User: The target is the phage antirepressor KilAC domain-containing protein from Pseudomonadota.

Target sequence: FVDRYCTASGSMSFRQVAKLLKAKEPDLRLFLLENDIMYRLGGTMTPRHQHIDAGRFEVKTGTSVTSNHAFSQARFTAKGVRWIGGLWAEHISRGQVA

Starting antibody Fv, numbered sequentially along each chain: VH: EVQLQQSGPELVKPGASVKISCKASGYDFYRYKIHWVKQSHGKSLEWVGYTNAFVNDPGYNQKFKSKATLTLDNSSRTAYMELRSLTSEDSAVYYCVRGRWDIEDRKWDYWGQGTTLTVSS VL: DIKMTQSPSSMYASLGERVTITCKASQGISSYLSWFQQKPGKSPKTLIYRASKLADGVPSRFSGSGSGQDYSLTISSLEYEDMGIYYCLQTQQYPLTFGAGTKLELK

Predicted starting complex, target first:
């Protein structure tokens, strides 16, 4: 399931992962922050380097058409989606969030 | 009652490796991190890194990444720090300490008793 | 890395005296600051977390204050048992970093 989905579209955004996991965005965000999977850099959710090195995230860069400013956006790789999905399932099974 | 029981003191030769243990009891091992701290010369404190039983990936202070390996054994609720290629500069007291990464407190609340490492020729 | 500058490095104080120890961070740490006390031959003990929250079992004569880059620990009336070394720790971001310590001795 995850492999087929990620192969067809490449990496996934945070919102796409939240929809895939049927998670409320605030709950998933807190989960990622509290478990040192991601942190905030200037307000932007950024993966910790060890998880980038593990191939769980990649960083998409570009220039905003609207603002003409450079941006950097983290995306979940297929490996990252499988990993987060497993952790999220365990998180729910321990009775922490629905 | 929460306890962190560390392994006993170590006297080792330069170039050797040592593995220090920290056995946790009295709480849900999966809900807290174990941090490791080096205390040199009885005063200087440095953060080495952490282990997280839930995510099962350690984080390191880059200064220690080539020196230390942090692992867990979830079945025995024990955290380990292995120090390699020992020199006299690694002689210190090493602590484990329980902590959270909660937005509201990030409290370190229980410390192990410390493990003294002496590296001598 | 966030550098923590702790002052003074050592001090003498009399029983009953009000004592203040400071830590300055090289950048804002949003009150993610803890204070520890270490008595000779013992493990550190947590006194304060989140800049101003008193840890369980810590006497009310201890208090913490500050924001941004500037933080302080105050002992309102020094007692004999308060001698030891005091450390601050920032927990805003990795790597976590300590102040150099303040040795508090009885005058």
């Amino acid at each position: 399931f995850v492999d087929r989905y990620c192969t067809a579209s490449g990496s996934m955004s945070f919102r796409q992962v939240a929809k895939l996991l049927k998670a409320k965005e605030p709950d998933l965000r807190l989960f990622l922050l509290e478990n040192d999977i991601m942190y905030r850099l200037g307000g932007t959710m950024t993966p910790r380097h060890q998880h980038i090195d593990a191939g769980r995230f990649e960083v998409k860069t570009g220039t905003s058409v609207t603002s003409n400013h450079a941006f950097s956006q983290a995306r979940f790789t297929a490996k990252g989606v499988r990993w987060i999905g497993g952790l999220w399932a365990e998180h729910i099974s321990r009775g922490q969030v629905a | 009652e929460v306890q962190l029981q560390q392994s006993g003191p170590e006297l080792v030769k330069p170039g050797a490796s040592v593995k220090i243990s920290c056995k946790a009891s009295g709480y849900d091992f999966y809900r807290y991190k174990i941090h490791w701290v080096k205390q040199s010369h009885g005063k200087s404190l440095e953060w080495v890194g952490y282990t997280n039983a839930f995510v099962n990936d350690p984080g390191y202070n880059q200064k220690f990444k080539s020196k230390a390996t942090l692992t867990l054994d979830n079945s025995s609720r024990t955290a380990y720090m292995e120090l390699r290629s020992l020199t006299s500069e690694d002689s210190a007291v090493y602590y484990c300490v329980r902590g959270r990464w909660d937005i509201e407190d990030r409290k370190w609340d229980y410390w192990g008793q410390g493990t003294t490492l002496t590296v001598s020729s | 890395d966030i550098k923590m500058t702790q002052s003074p490095s050592s001090m003498y104080a009399s029983l009953g005296e009000r004592v203040t120890i400071t830590c300055k961070a090289s950048q804002g740490i949003s009150s993610y600051l803890s204070w520890f006390q270490q008595k000779p031959g013992k493990s550190p003990k947590t006194l304060i977390y989140r800049a101003s929250k008193l840890a369980d079992g810590v006497p009310s004569r201890f208090s913490g204050s500050g924001s941004g880059q500037d933080y302080s620990l105050t002992i309102s009336s020094l007692e004999y048992e308060d001698m030891g070394i005091y450390y601050c720790l920032q927990t805003q971001q990795y790597p976590l970093t300590f102040g150099a310590g303040t040795k508090l001795e009885l005058k």

Reply: All structures and binding effects here are computed by a model, not measured.

User: What does the first step, H:p.Asp28Thr + H:p.Gly59Asn in the heavy chain, do?

Reply: It is predicted to destabilize the complex, so the start remains the incumbent. H:Asp28 forms a salt bridge with target Arg94, while H:Gly59 only grazes target Gln50. The variant cannot be placed reliably; losing the bridge may matter, but either swap could be responsible.

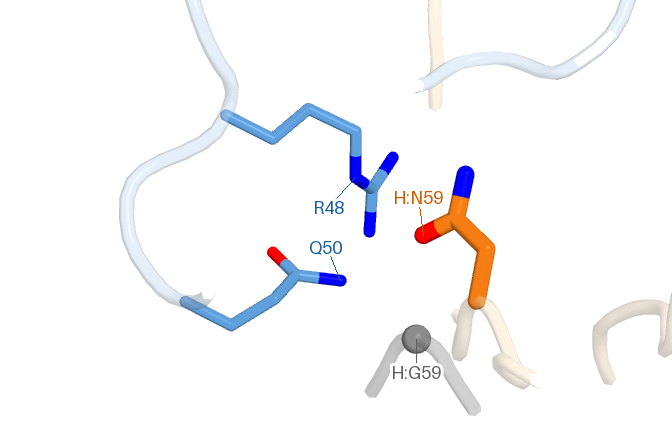
H:p.Gly59Asn is shown near target Arg48 and Gln50, with the old residue gray, the new orange and the target blue. Each close-up shows one of several predicted models, with close polar atoms joined by dashes; some don't hold up in repeat predictions, and the text doesn't count them.

User: And H:p.Val55Gln?

Reply: This is a poorer predicted binder. H:Val55, in CDR-H2, rests against target Asn35 and Trp83. No dependable pose emerges with glutamine, which may be too long and polar for that space.

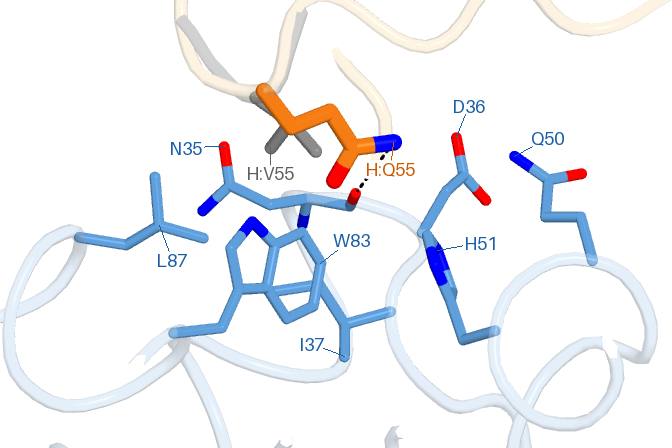
H:p.Val55Gln is shown with target Asn35, Ile37 and Trp83.

User: What about H:p.Tyr30Lys?

Reply: The swap is predicted to be beneficial and joins the incumbent. Like tyrosine, this CDR-H1 lysine lies against target Arg94, but its positive charge adds a salt bridge to target Glu90, probably explaining the gain. Elsewhere, H:Arg31 gains a hydrogen bond to the Arg94 backbone, and H:Tyr50 loses one to target Gln50.

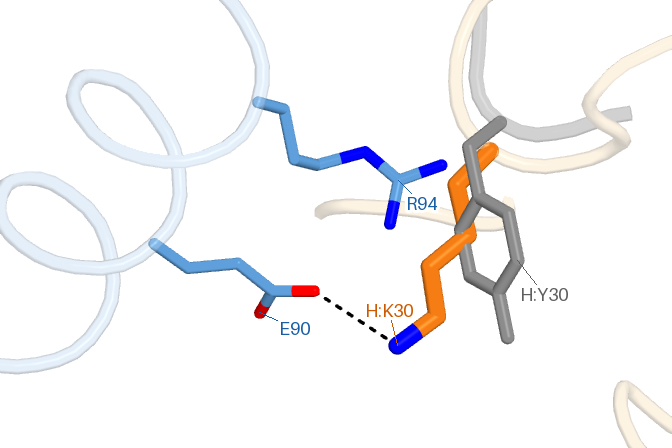
H:p.Tyr30Lys appears beside target Glu90 and Arg94.

User: How does H:p.Val55Thr fare?

Reply: It is predicted to be neutral and is not kept. Threonine retains valine's contacts with target Asn35 and Trp83, though not Ile37. Their similar small, branched shapes likely explain the tolerance.

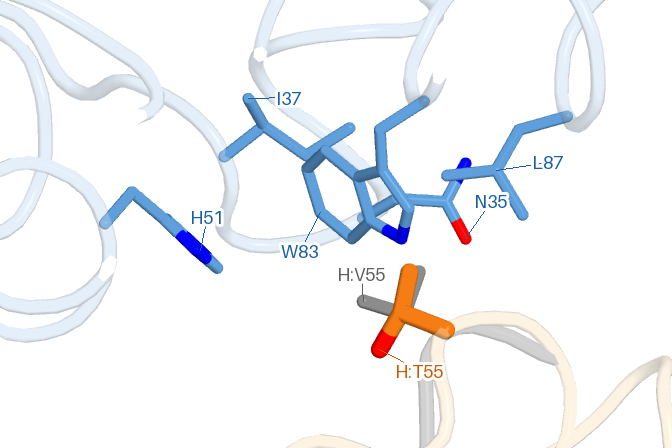
H:p.Val55Thr is drawn with target Asn35, Ile37 and Trp83.

User: And H:p.Asp28Thr + H:p.Phe54His + H:p.Pro58His + L:p.Tyr94Leu, involving the light chain too?

Reply: By the model, this is far less likely to bind. It removes the salt bridge to target Arg94, the phenyl ring against target Phe31, Leu87, Glu90 and His91, and the tyrosine hydrogen-bonding to target Asp36. Without a trustworthy pose, these losses cannot be weighed.

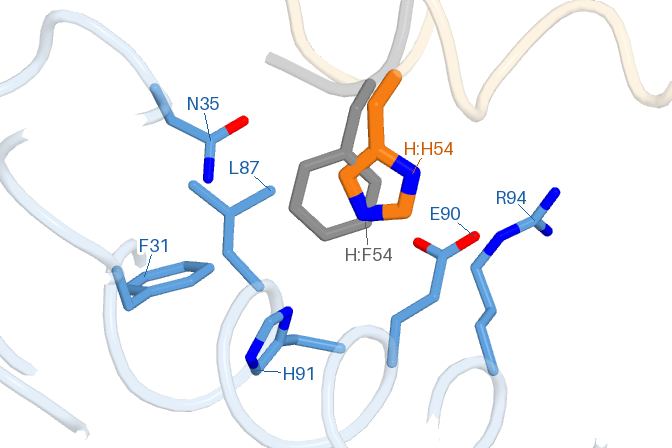
H:p.Phe54His is overlaid on the earlier pose, near target Phe31, Leu87 and His91.

User: What comes of H:p.Val55Thr + H:p.Pro58Ala?

Reply: The pair is predicted to stabilize the complex, and both carry forward. H:Thr55 touches target Ile37 and Trp83 but no longer Asn35; alanine, like proline, only brushes target Gln50. H:Tyr50 regains its Gln50 bond, and H:Asn52 shifts its bond to the backbone of target Asn35. Since threonine alone is neutral, alanine seems to matter, perhaps by relaxing the loop.

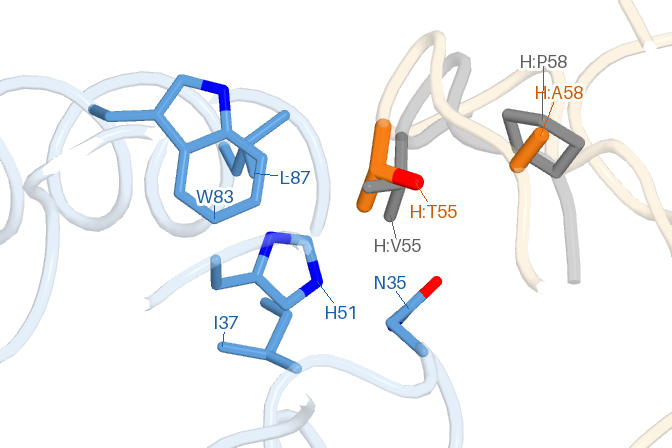
H:p.Val55Thr + H:p.Pro58Ala is shown with target Ile37, His51 and Trp83.

User: What about H:p.Lys30Ser + H:p.Arg31Gln + H:p.Tyr32Ile + H:p.Ile103Lys?

Reply: This step is predicted to be strongly deleterious. It gives up the salt bridge to target Glu90, replaces the arginine contacting target Arg94 and Ala98, and puts a charge where H:Ile103 meets hydrophobic target Leu30. Any could contribute, and the new pose is uncertain.

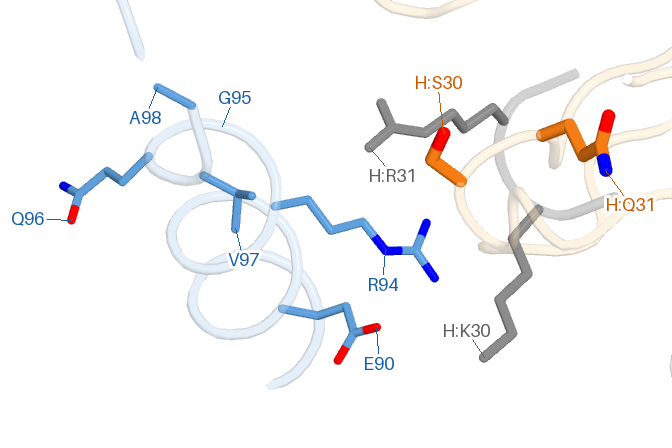
H:p.Lys30Ser + H:p.Arg31Gln appears near target Glu90, Arg94 and Ala98.

User: And H:p.Asp28Glu + H:p.Tyr50Trp + H:p.Phe54Thr + H:p.Thr55His?

Reply: The result is a much poorer predicted binder, with no reliable placement. Threonine probably cannot replace the ring covering target Phe31 and Leu87, and histidine may crowd target Ile37 and Trp83. The residues bonding to target Arg94 and Gln50 also change, so no cause is isolated.

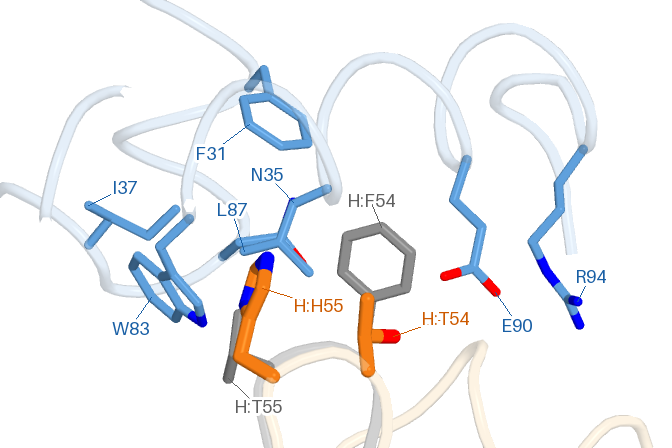
H:p.Phe54Thr + H:p.Thr55His is overlaid on the earlier pose, near target Phe31, Trp83 and Leu87.

User: How about H:p.Arg31Met + H:p.Trp101Asn?

Reply: Together they are predicted to destabilize the complex greatly. Methionine loses arginine's bond to the target Arg94 backbone. In CDR-H3, tryptophan lies against target Glu34 and hydrogen-bonds to Asp36, whereas the smaller asparagine scarcely reaches Glu34 and Asn35. Both losses plausibly count.

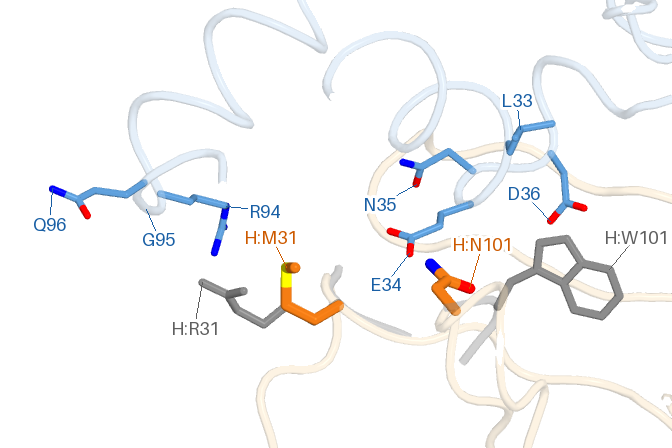
H:p.Arg31Met + H:p.Trp101Asn is drawn with target Glu34, Asp36 and Arg94.

User: What does L:p.Leu96Tyr do?

Reply: It makes binding far less likely, by the model. Neither residue at this CDR-L3 position steadily touches the target. Other contacts shift, with H:Lys33 losing packing against target Asp36 and H:Ile103 gaining target Leu33, but they do not clearly explain the drop.

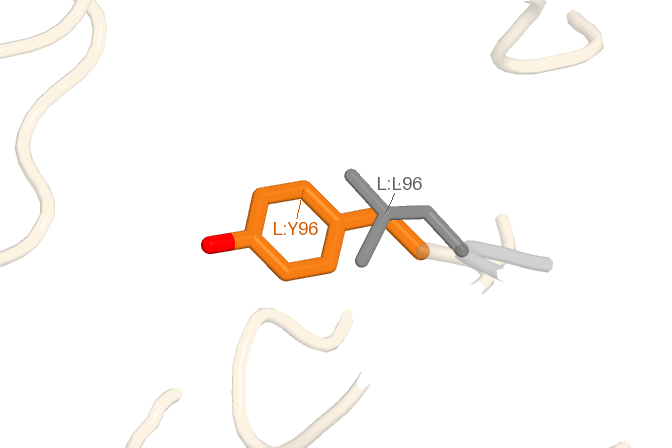
L:p.Leu96Tyr is shown with no target residue close enough to draw.

User: And H:p.Asp57Ser + H:p.Trp101Arg + H:p.Lys107Leu + L:p.Leu96Tyr?

Reply: This is a better predicted binder and becomes the incumbent. H:Arg101 packs against and hydrogen-bonds to target Asn35, replacing tryptophan's contacts with Glu34 and Asp36. H:Ser57 gives up bonds to target Gln50 and His51, while H:Leu107 and L:Tyr96 make no steady target contact. Arginine may suit this acidic stretch, but no swap earns sole credit. L:Tyr96 is deleterious alone, so context appears to matter.

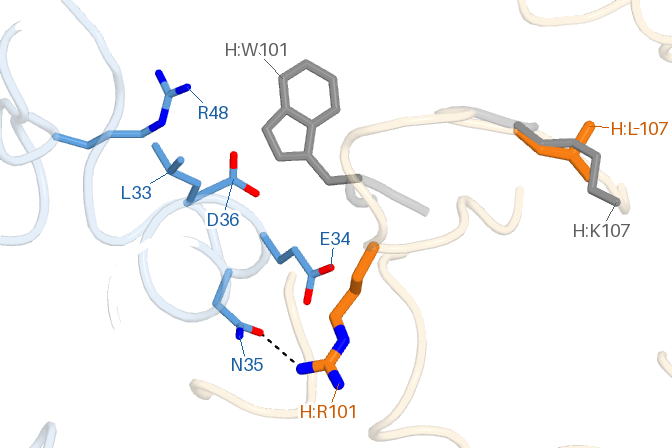
H:p.Trp101Arg + H:p.Lys107Leu appears with target Glu34, Asn35 and Asp36.

User: What happens with H:p.Phe54Trp?

Reply: It is predicted to be strongly deleterious. Tryptophan keeps target Leu87, Glu90 and His91 but trades Phe31 for Arg94, which H:Lys30 stops packing against. The larger ring seemingly fits this site poorly.

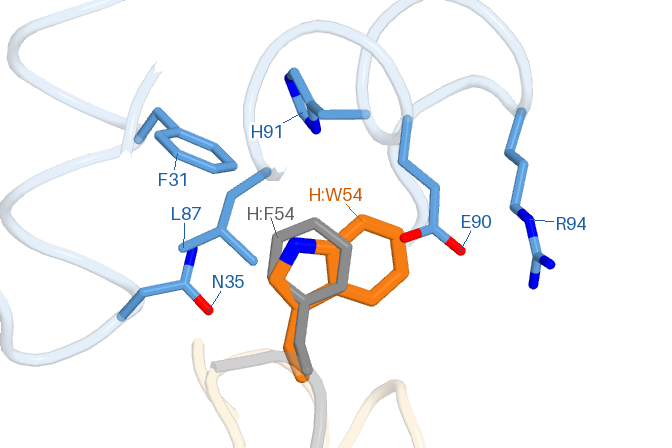
H:p.Phe54Trp is shown among target Phe31, Leu87, His91 and Arg94.

User: And H:p.Ala58Gly + H:p.Gly59Leu + H:p.Arg101Ser + L:p.Tyr94Leu?

Reply: A large destabilization is predicted. H:Gly58 preserves the backbone bond to target Gln50, and H:Leu59 gains contact with target Asp36 and Arg48. However, serine loses arginine's hold on target Asn35, and L:Leu94 loses tyrosine's bond to Asp36. The new packing apparently cannot compensate.

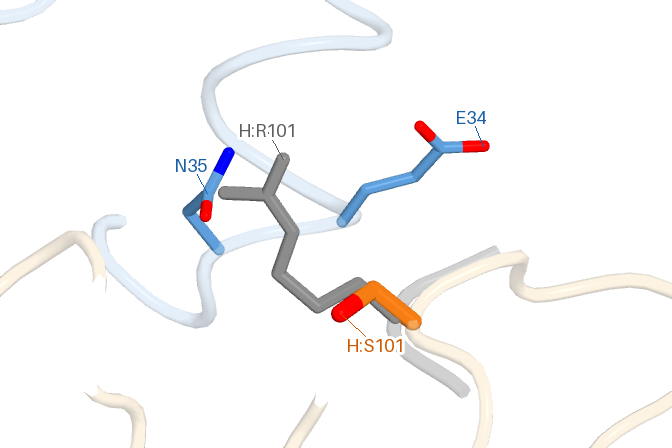
H:p.Arg101Ser is drawn beside target Glu34 and Asn35.

User: What about H:p.Gly59Asn + H:p.Arg101Ser?

Reply: This is a far poorer predicted binder. Asparagine adds a hydrogen bond to target Gln50, but H:Tyr50 switches its own from Gln50 to target Asp36, and serine again loses target Asn35. Shortening H:Arg101 is a shared suspect, though position H:59 changes in both steps too.

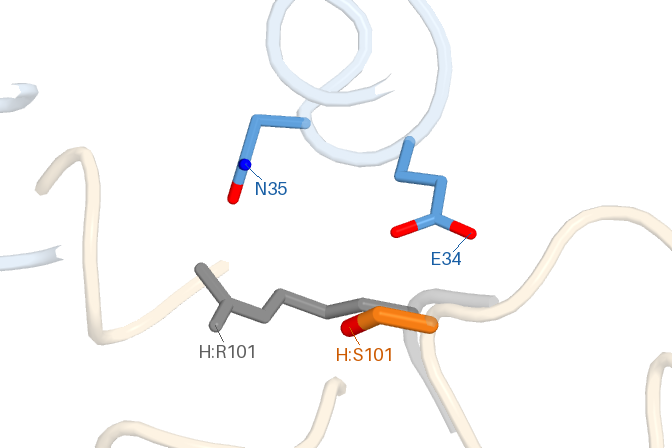
H:p.Arg101Ser appears with target Glu34 and Asn35.

User: How does H:p.Thr55Asp fare?

Reply: By the model, it is much less likely to bind. Threonine nestles against target Asn35, Trp83 and Leu87, whereas aspartate yields no credible pose. Burying a charge in these largely hydrophobic surroundings is probably costly.

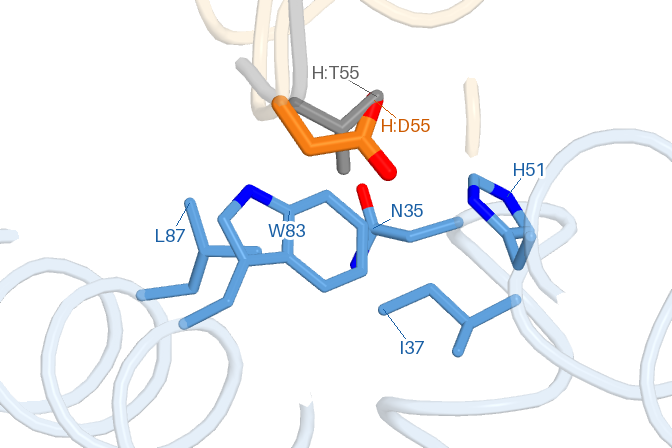
H:p.Thr55Asp is overlaid on the earlier pose, near target Asn35, Trp83 and Leu87.

User: And H:p.Phe54Tyr?

Reply: The swap is predicted to be deleterious. Tyrosine keeps phenylalanine's packing partners and adds hydrogen bonds to the target backbone at Leu87 and His91, while H:Lys30 loses packing against target Arg94. The new bonds may not repay the cost of burying a hydroxyl.

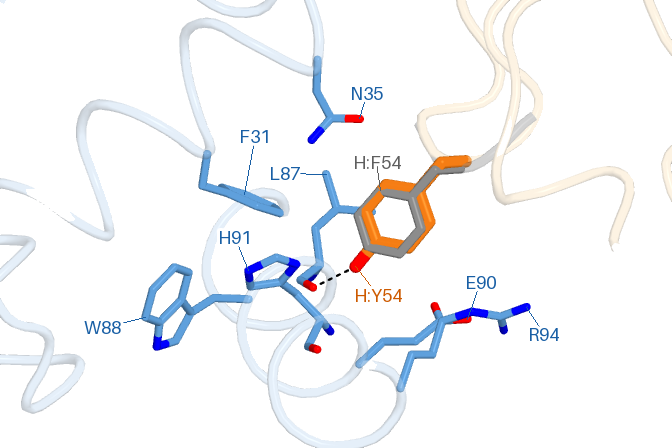
H:p.Phe54Tyr is shown among target Phe31, Leu87, Glu90 and His91.

User: What of H:p.Asp28Glu + H:p.Tyr50His + H:p.Asn52His + H:p.Thr55Tyr?

Reply: It is predicted to destabilize the complex severely. The swaps alter polar partners of target Arg94, Gln50 and Asn35 and put a bulky ring where threonine meets target Trp83. Crowding is plausible, but the pose is too uncertain to tell.

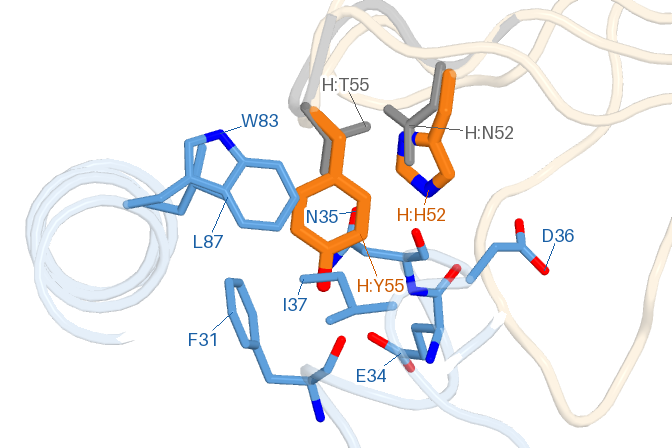
H:p.Asn52His + H:p.Thr55Tyr is overlaid on the earlier pose, near target Asn35, Ile37 and Trp83.

User: Which design is best overall, and what does this target want?

Reply: The incumbent, a far better predicted binder than the start, has a confidently modelled interface and carries H:p.Tyr30Lys + H:p.Val55Thr + H:p.Asp57Ser + H:p.Pro58Ala + H:p.Trp101Arg + H:p.Lys107Leu + L:p.Leu96Tyr.

Its sequence: VH: EVQLQQSGPELVKPGASVKISCKASGYDFKRYKIHWVKQSHGKSLEWVGYTNAFTNSAGYNQKFKSKATLTLDNSSRTAYMELRSLTSEDSAVYYCVRGRRDIEDRLWDYWGQGTTLTVSS VL: DIKMTQSPSSMYASLGERVTITCKASQGISSYLSWFQQKPGKSPKTLIYRASKLADGVPSRFSGSGSGQDYSLTISSLEYEDMGIYYCLQTQQYPYTFGAGTKLELK

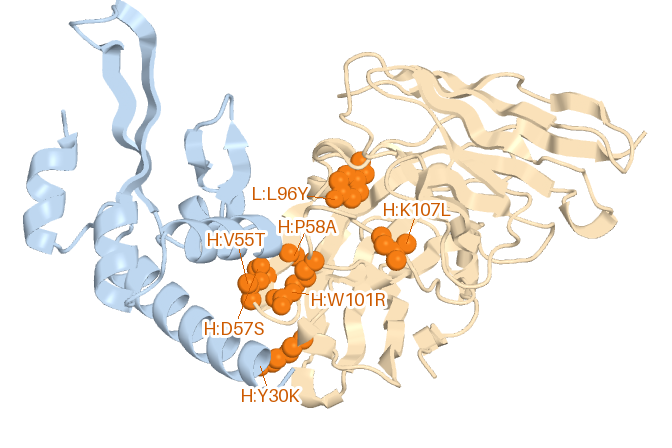
The whole complex shows the target pale blue, the binder pale orange and side chains changed from the start as orange spheres.

The predictions favor phenylalanine at H:54 against target Phe31 and Leu87, a small uncharged branched residue at H:55 against target Trp83, and lysine at H:30 pairing with target Glu90. Single swaps support these choices.

Less directly, they favor acidic H:Asp28 opposite target Arg94, hydrophobic H:Ile103 on target Leu30 and Leu33, and a polar network: H:Asn52 and H:Arg101 to target Asn35, H:Lys33 and L:Tyr94 to target Asp36, and H:Tyr50 and the H:Ala58 backbone to target Gln50.

They disfavor larger rings at H:54, long or acidic side chains at H:55, L:Tyr96 without its accompanying swaps and, judging only from combinations, short side chains at H:101.